The target is an addiction module toxin of the RelE/StbE family, the toxic half of a bacterial toxin–antitoxin pair. The site of interest spans a helical surface and the strands beside it, and the binder is a nanobody (VHH).

Target sequence: MKTSGNKTYTIKFLKNVIEKEIPALPAKIKLMVQEAIKKRLTVDPFNLGKPLCHSFRGQYRIRVSNYRIIYIINHSERKVLITAVGYRKNIYKHRRLHN

Starting nanobody sequence: QVQLQESGGGLVQAGGSLRLSCAASGRTSRIKVMGWYRQAPGKEREFVATITRGGSTKYADSVKGRFTISRDNAKNTVYLQMNSLKPEDTAVYYCAATRNTFTPWFSQQEGAMDYWGQGTQVTVSS

Modelled complex:
Amino acid sequence: MKTSGNKTYTIKFLKNVIEKEIPALPAKIKLMVQEAIKKRLTVDPFNLGKPLCHSFRGQYRIRVSNYRIIYIINHSERKVLITAVGYRKNIYKHRRLHN
Amino acid sequence: QVQLQESGGGLVQAGGSLRLSCAASGRTSRIKVMGWYRQAPGKEREFVATITRGGSTKYADSVKGRFTISRDNAKNTVYLQMNSLKPEDTAVYYCAATRNTFTPWFSQQEGAMDYWGQGTQVTVSS
Repeated sequence: MKTSGNKTYTIKFLKNVIEKEIPALPAKIKLMVQEAIKKRLTVDPFNLGKPLCHSFRGQYRIRVSNYRIIYIINHSERKVLITAVGYRKNIYKHRRLHN
Repeated sequence: QVQLQESGGGLVQAGGSLRLSCAASGRTSRIKVMGWYRQAPGKEREFVATITRGGSTKYADSVKGRFTISRDNAKNTVYLQMNSLKPEDTAVYYCAATRNTFTPWFSQQEGAMDYWGQGTQVTVSS
């Protein structure tokens, strides 16, 4: 029996993330990213992630090896939108979203 | 590129059974996982069952033991046998498919699916 207060977040993905970015990851990283989303972002996306600044203000990231998962949190609906997944040196390029 | 067509929905009394079918057409050779999701009025769409091309299955806890997913690879068709139906099973049932081999938990997320059918209504009266 699980305890009360188990309020998990629902995970959503931008189309490019689920169709291209996650599938293109090296096999080991692809597994680690999926586990990180399951174990960290469904539970405590606010406290386990780092808020981003400037053009990415309002978004958060977590680290998986040399890769990053970028996301937006909707606390009232308890949803996490994954907006980008990629190698740390490349992930902030070509991004036009601030929310 | 891939079209999914559900059939077999309808009205049934509690305790009854229905069998849903989902035929895939188009570029189906790359499909790795197919499954069923459902959406009851006023609720978000929820996972019901998935099956991989190799035959591995997963079920939502709420349907385990009552529903059986199966597939016919030659026909590119997936079935959902629904037994011991309850009024809370009332929903629009959607077939879905993906070309990706995600982990079992990840495949249960509705955003993990590439293709969706139009849905078929299942209504269970008490």

All structures and binding outcomes here are computed predictions, and none is measured in an experiment. Numbering runs sequentially along each chain and follows no antibody scheme.

The target's helices present hydrophobic Ile18, Ile22, Pro23 and Ile37 among the more polar Glu19, Lys30, Gln34, Lys38 and Thr42. Its strands contribute Ile11, Lys12, Phe13 and Lys79. Apart from a salt bridge between framework Glu44 and target Lys79, the starting nanobody meets this site through its CDR3 loop, where all the substitutions below lie. Each mutant is made from the working design, meaning the best design so far, and is compared with it.

## Mutant 1: Trp105Asp

If Trp105Asp is applied to the binder, predicted binding goes down sharply. Trp105 lies against target Ile37, Lys38 and Thr42, whereas the aspartate mutant has no reliable placement on the target. A negative charge might seem a good partner for Lys38, but a short carboxylate probably cannot replace the broad surface of an indole ring. Trp105 stays.

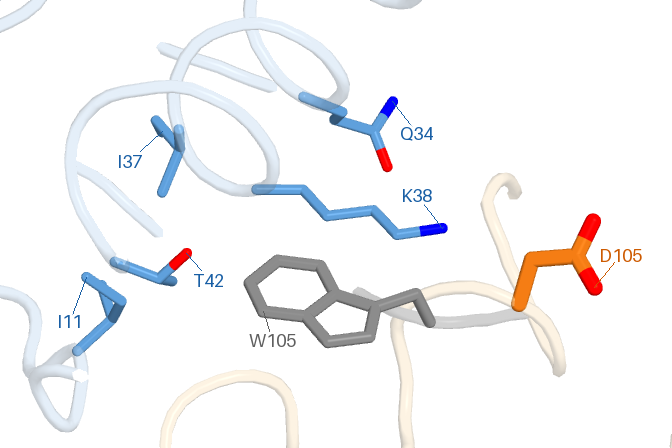
Trp105Asp laid onto the earlier pose, with the old side chain gray, the new one orange, and target Ile11, Gln34, Ile37, Lys38 and Thr42 blue. In every panel, a dashed line is a polar contact in that particular model; the text goes by what most predictions agree on, which may be fewer bonds.

## Mutant 2: Gln109Asn

With Gln109Asn, affinity for the target is expected to increase. The side chain keeps its amide and loses one methylene, and both versions rest against target Phe13. Elsewhere, binder Phe102 loses contact with target Ile18, and binder Phe106 with target Ile37, so the contacts do not explain the gain. Asn109 enters the working design.

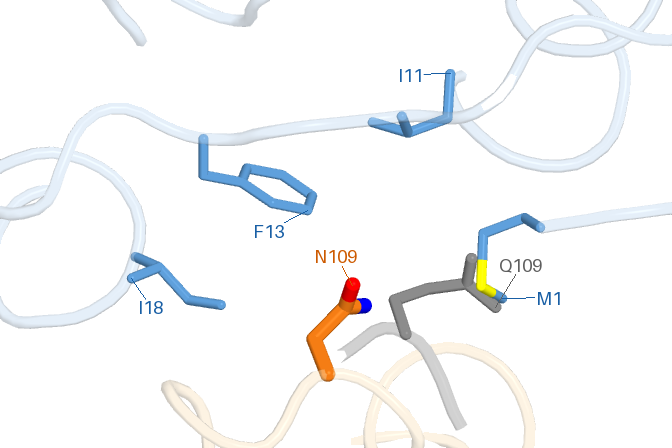
Gln109Asn with target Met1, Ile11, Phe13 and Ile18.

## Mutant 3: Gln108Ala

Between the working design and the Gln108Ala mutant, the better predicted binder is the working design, by far. Gln108 makes no persistent contact with the target, yet trimming it to a methyl group leaves the binding mode uncertain. The glutamine may help shape the loop, although the contacts cannot establish this. Gln108 is retained.

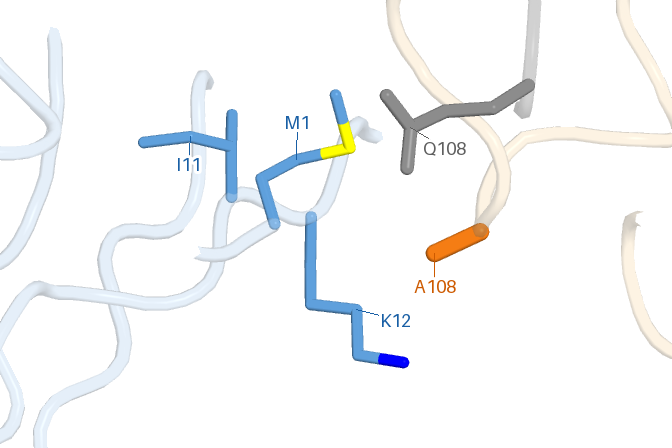
Gln108Ala laid onto the earlier pose, with target Met1, Ile11 and Lys12.

## Mutant 4: Phe102Leu

Versus the working design, Phe102Leu is predicted to bind far worse. Phe102 sits against target Lys30 and Gln34, while leucine finds no lasting partner and the binder shifts. Binder Asn100 leaves target Pro23, binder Thr103 loses a hydrogen bond to target Gln34, and binder Phe106 trades target Ile18 for Ile37.

Leucine is also hydrophobic, so the size and flatness of the ring seem to matter. Phe102 is kept.

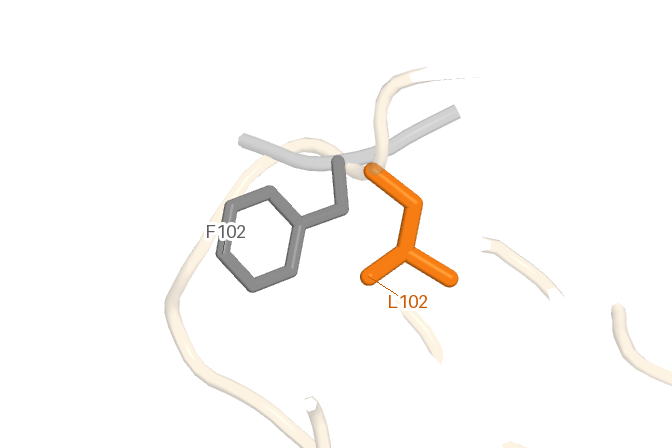
Phe102Leu, with the old binder laid onto the new pose and no target residue near enough to draw.

## Mutant 5: Gln108Val

If the binder takes Gln108Val, computed binding goes down. Neither glutamine nor valine touches the target consistently, and the one new contact, between binder Ala112 and target Ile18, does not account for a loss. As with alanine, an indirect effect of removing the long polar side chain is plausible. The working design is unchanged.

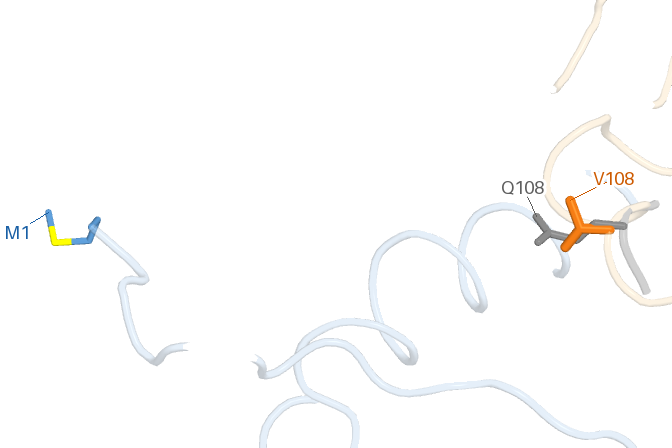
Gln108Val with target Met1.

## Mutant 6: Asn100Thr

In the event of Asn100Thr, predicted affinity decreases steeply. Threonine still meets target Pro23, as asparagine does, but the binder settles differently. Its Phe102 gives up target Lys30 and picks up Ile18, and its Phe106 gains target Ile37.

Threonine branches close to the backbone and may redirect this end of the loop. Keeping a local contact evidently does not guarantee keeping the pose. Asn100 stays.

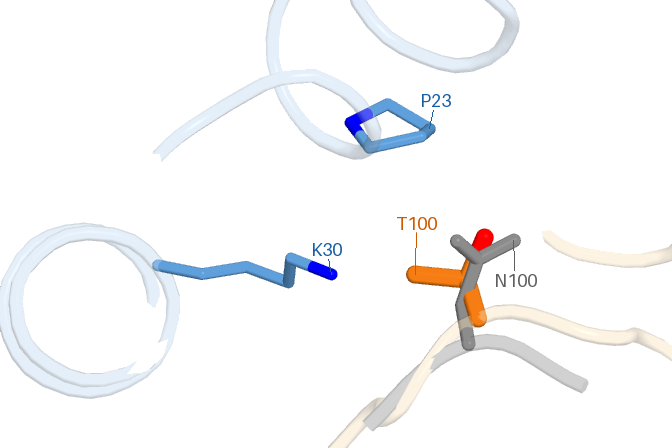
Asn100Thr with target Pro23 and Lys30.

## Mutant 7: Gln108Tyr

Of the working design and the Gln108Tyr mutant, the working design is modelled as much the better binder. A glutamine with no regular target partner gives way to a large aromatic residue, and no dependable complex emerges. Small, branched and aromatic replacements have now all fared worse, which suggests a structural role for glutamine that the interface contacts do not reveal. Gln108 remains.

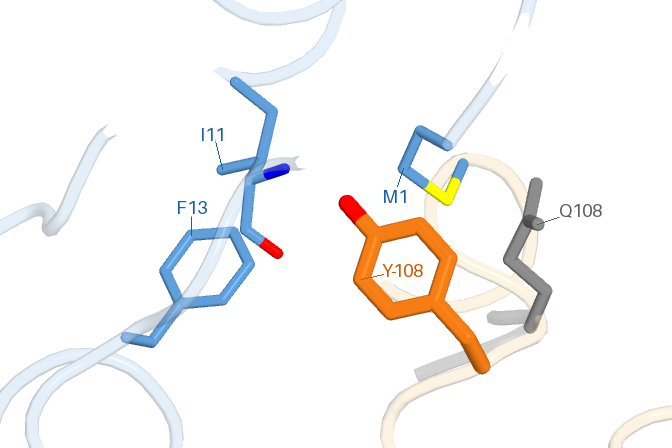
Gln108Tyr laid onto the earlier pose, with target Met1, Ile11 and Phe13.

## Mutant 8: Phe106Ala

Compared with the working design, Phe106Ala is expected to bind far worse. Phe106 nestles among target Phe13, Ile18, Ile22 and Gln34, linking the strand and helical parts of the site. With alanine, the binder has no well-defined position. Removing the ring probably leaves this largely hydrophobic patch uncovered, and the substitution is dropped.

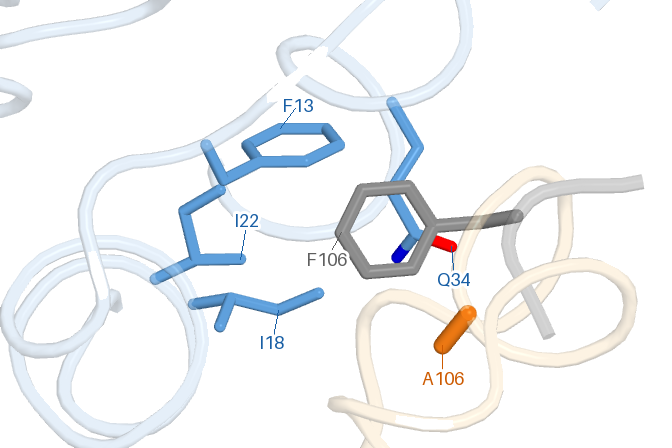
Phe106Ala laid onto the earlier pose, with target Phe13, Ile18, Ile22 and Gln34.

## Mutant 9: Asp114Ser

If Asp114Ser is introduced, predicted binding goes up. Asp114 has no stable contact with the target, whereas serine forms a hydrogen bond to target Glu19. A likely explanation is that a hydroxyl can donate a hydrogen bond to this carboxylate, which an aspartate would repel.

Elsewhere, binder Thr101 gains a backbone hydrogen bond to target Lys30, and binder Phe102 adds contacts with target Ile18 and Pro23, though binder Asn109 comes away from target Phe13. Ser114 joins Asn109 in the working design.

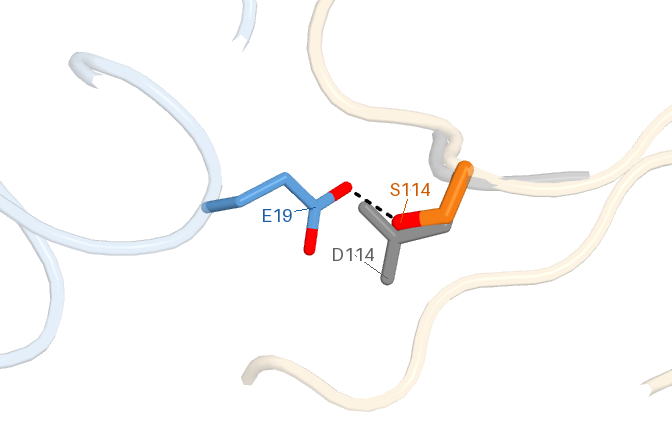
Asp114Ser with target Glu19, the old binder laid onto the new pose.

## Mutant 10: Ser114Asn

With Ser114Asn, affinity is expected to decrease. The hydrogen bond to target Glu19 disappears, and asparagine forms nothing lasting in its place. Binder Glu110 also loses its salt bridge to target Lys12, while binder Asn109 returns to target Phe13.

Asparagine can donate hydrogen bonds too, so the reach and geometry of the small hydroxyl appear to count. Ser114 is kept.

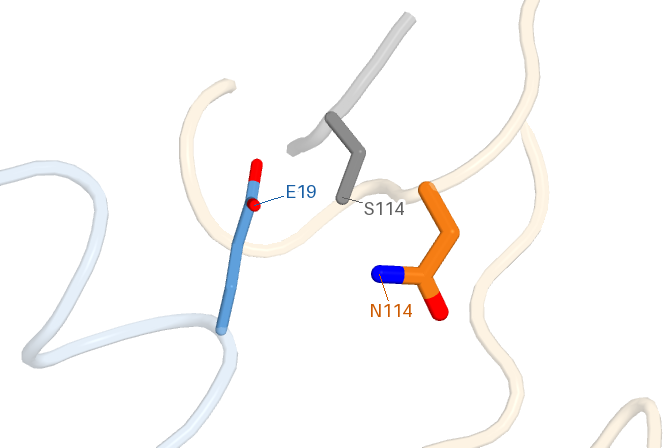
Ser114Asn with target Glu19.

## Mutant 11: Thr103Ile

Between the working design and the Thr103Ile mutant, the predictions strongly favor the working design. Thr103 lies against target Gln34 and hydrogen bonds to it through both backbone and side chain. Isoleucine keeps the branched shape but replaces the hydroxyl with a larger hydrocarbon group, and the mutant cannot be placed with confidence. The lost hydrogen bond, the extra bulk or both may be responsible. Thr103 stays.

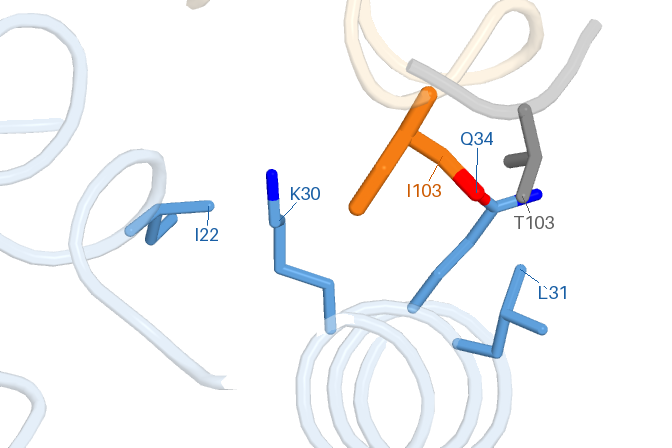
Thr103Ile with target Ile22, Lys30, Leu31 and Gln34.

## Mutant 12: Trp105Phe

Versus the working design, Trp105Phe is computed to bind far worse. Tryptophan covers target Ile37, Lys38 and Thr42, but phenylalanine yields no trustworthy arrangement of the two proteins. Aromatic character alone appears insufficient, and the larger double ring or its NH group may be what suits this patch. Trp105 is retained.

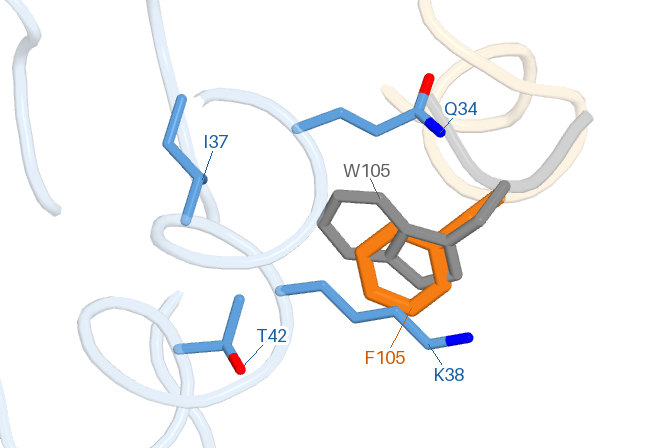
Trp105Phe with target Gln34, Ile37, Lys38 and Thr42.

## Mutant 13: Ser107Leu

If Ser107Leu is applied to the binder, modelled binding goes up. Neither residue keeps in contact with the target, and no contacts are gained or lost elsewhere, so the interface offers no direct explanation. Leucine might favor the bound shape of the loop, but that is conjecture. Leu107 is carried forward with Asn109 and Ser114.

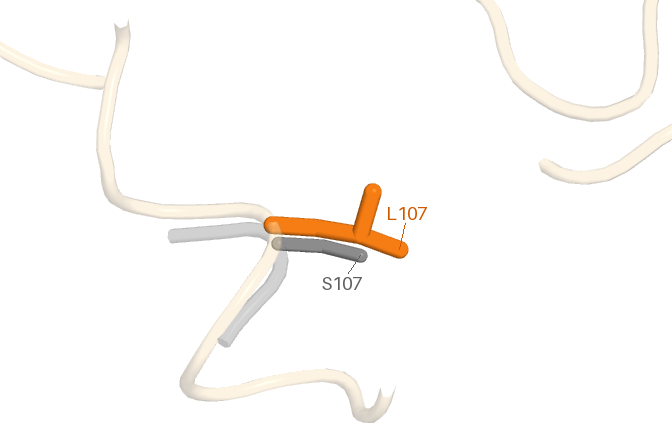
Ser107Leu, with no target residue near enough to draw.

## Mutant 14: Gly111Asp

In the event of Gly111Asp, predicted affinity increases. Glycine only grazes target Ile18. Aspartate forms a salt bridge with target Lys12, accepts a hydrogen bond from the backbone of target Phe13, and also rests against that residue.

The carboxylate seems well matched to this strand, which offers a positive charge and a backbone donor side by side. No other contacts change, which supports a local explanation. Asp111 enters the working design.

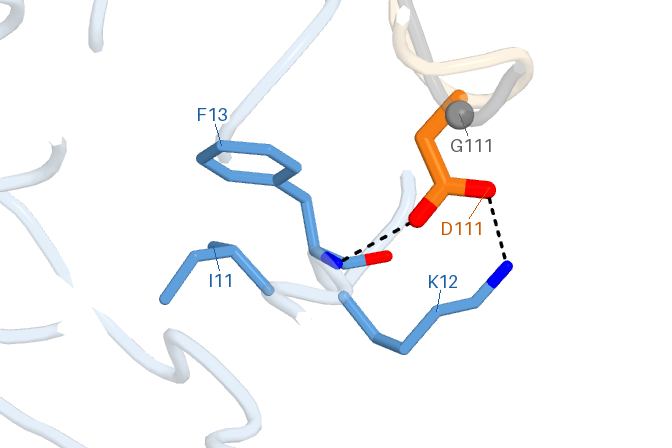
Gly111Asp with target Ile11, Lys12 and Phe13.

## Mutant 15: Trp105Glu

Of the working design and the Trp105Glu mutant, the better predicted binder is the working design. Where tryptophan spans target Ile37, Lys38 and Thr42, glutamate merely brushes Lys38 and forms no salt bridge. Binder Thr103 loses its packing and a hydrogen bond with target Gln34, and binder Phe106 loses target Ile22, although binder Asp111 gains packing against target Lys12.

Together with the aspartate and phenylalanine mutants, this suggests that the patch rewards the full indole ring over either a complementary charge or a smaller ring. Trp105 stays.

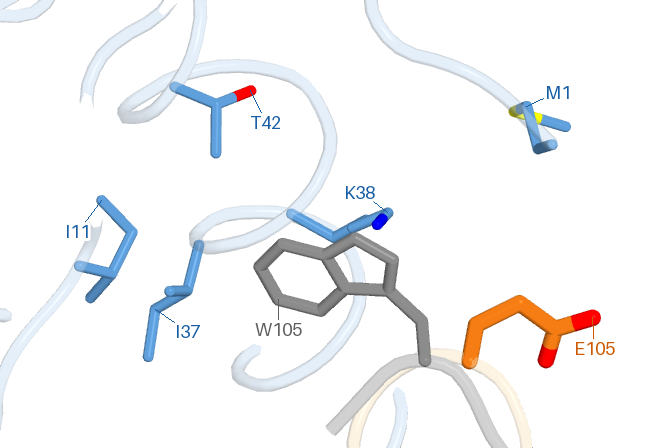
Trp105Glu with target Met1, Ile11, Ile37, Lys38 and Thr42.

## Mutant 16: Phe102Leu in a new background

Against a working design that now includes Leu107, Asp111 and Ser114, Phe102Leu is predicted to bind worse. Phenylalanine here touches target Ile18, Pro23, Lys30 and Gln34, and leucine keeps only Ile18. Binder Trp105 also loses target Ile37, and binder Phe106 loses target Ile22.

The penalty is milder than in mutant 4, perhaps because the contacts acquired since then help hold the loop in place. No single intervening substitution can be credited with that. Phe102 remains.

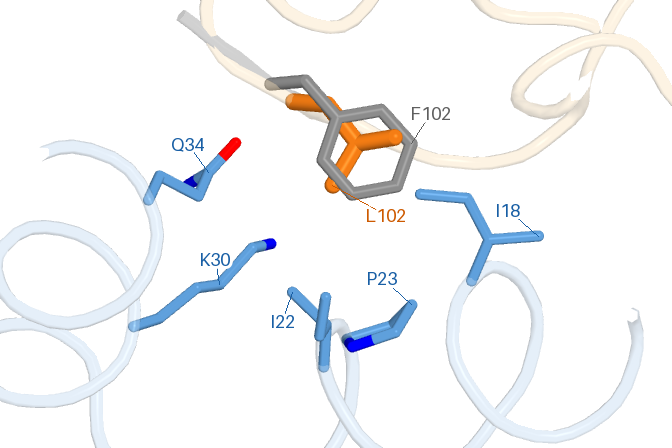
Phe102Leu with target Ile18, Ile22, Pro23, Lys30 and Gln34.

## Mutant 17: Phe102Thr

If the binder takes Phe102Thr, computed binding goes down. The ring's broad contact shrinks to a light touch on target Ile22 and Lys30. Its neighbors are affected too: binder Thr101 loses its hydrogen bonds to target Lys30, and binder Thr103 its backbone hydrogen bond to target Gln34.

Binder Trp105 and Ala112 gain packing with target Gln34 and Ile18 respectively, and the backbone of binder Met113 bonds to target Lys15, but these apparently do not compensate. As with leucine, a smaller side chain seems unable to fill the ring's place. Phe102 is kept.

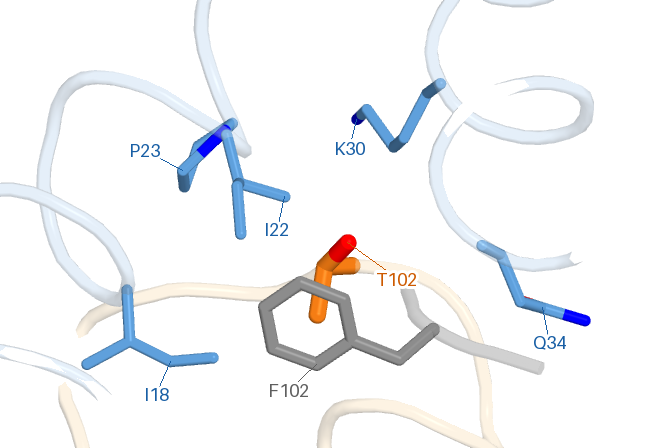
Phe102Thr with target Ile18, Ile22, Pro23, Lys30 and Gln34.

## Mutant 18: Ala112Lys

With Ala112Lys, affinity is expected to decrease greatly. Alanine just reaches target Ile18, and with lysine there is no convincing bound position. A long, charged side chain probably fits poorly beside this hydrophobic surface, and the target's own lysines may add repulsion. Ala112 stays.

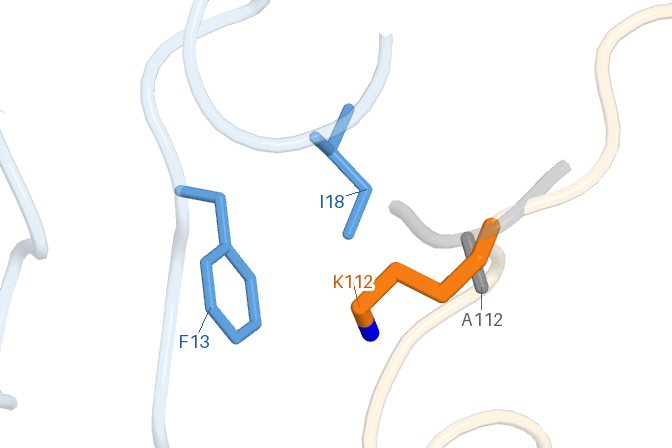
Ala112Lys with target Phe13 and Ile18.

## Mutant 19: Phe106Asn

Between the working design and the Phe106Asn mutant, the working design is by far the better predicted binder. Phe106 contacts target Phe13, Ile18, Ile22, Gln34 and Ile37, whereas asparagine leaves the binding mode unresolved. Like alanine, it is probably too small for the patch, and its amide would be costly to bury among mostly nonpolar groups. Phe106 is retained.

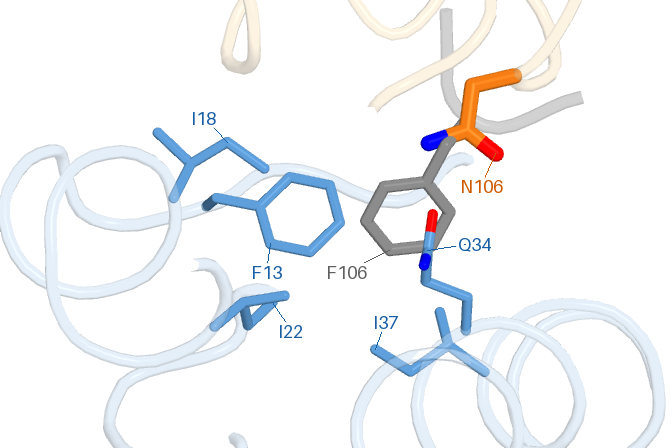
Phe106Asn laid onto the earlier pose, with target Phe13, Ile18, Ile22, Gln34 and Ile37.

## The design and its target

The best design in the series is mutant 14, which carries Ser107Leu, Gln109Asn, Gly111Asp and Asp114Ser. It is predicted to bind far better than the starting nanobody, and its interface is modelled with confidence.

Final sequence: QVQLQESGGGLVQAGGSLRLSCAASGRTSRIKVMGWYRQAPGKEREFVATITRGGSTKYADSVKGRFTISRDNAKNTVYLQMNSLKPEDTAVYYCAATRNTFTPWFLQNEDAMSYWGQGTQVTVSS

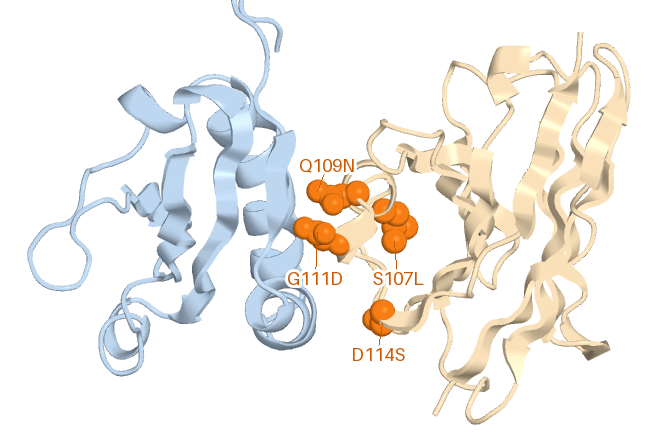
The whole final complex, with the target pale blue, the binder pale orange and the side chains that differ from the start as orange spheres.

The predictions favor a CDR3 built around three aromatic residues. Binder Phe102 covers target Ile18, Pro23, Lys30 and Gln34, binder Trp105 covers target Ile37, Lys38 and Thr42, and binder Phe106 occupies the hydrophobic patch between target Phe13 and the helices. Every replacement tried at these positions lowers predicted binding, even the conservative ones.

Around this core, the favored residues are mostly short and polar. Binder Asn100 lies against target Pro23, while the hydroxyl-bearing binder residues Thr101, Thr103 and Ser114 hydrogen bond to target Lys30, Gln34 and Glu19 respectively. Along the strands, binder Asn109 bonds to the backbone of target Ile11 in the final model. Acidic side chains meet the lysines there, binder Glu110 and Asp111 pairing with target Lys12, and binder Glu44 with target Lys79. Of these binder residues, Glu44, Thr101 and Glu110 are never varied, so their importance is inferred from contacts alone.

The predictions also prefer leucine to serine at binder position 107 and favor keeping Gln108, although neither position holds a steady contact with the target. They argue against shrinking the aromatic residues, trading Trp105 for an acid, or placing threonine at binder position 100, isoleucine at 103, lysine at 112, or aspartate or asparagine at 114.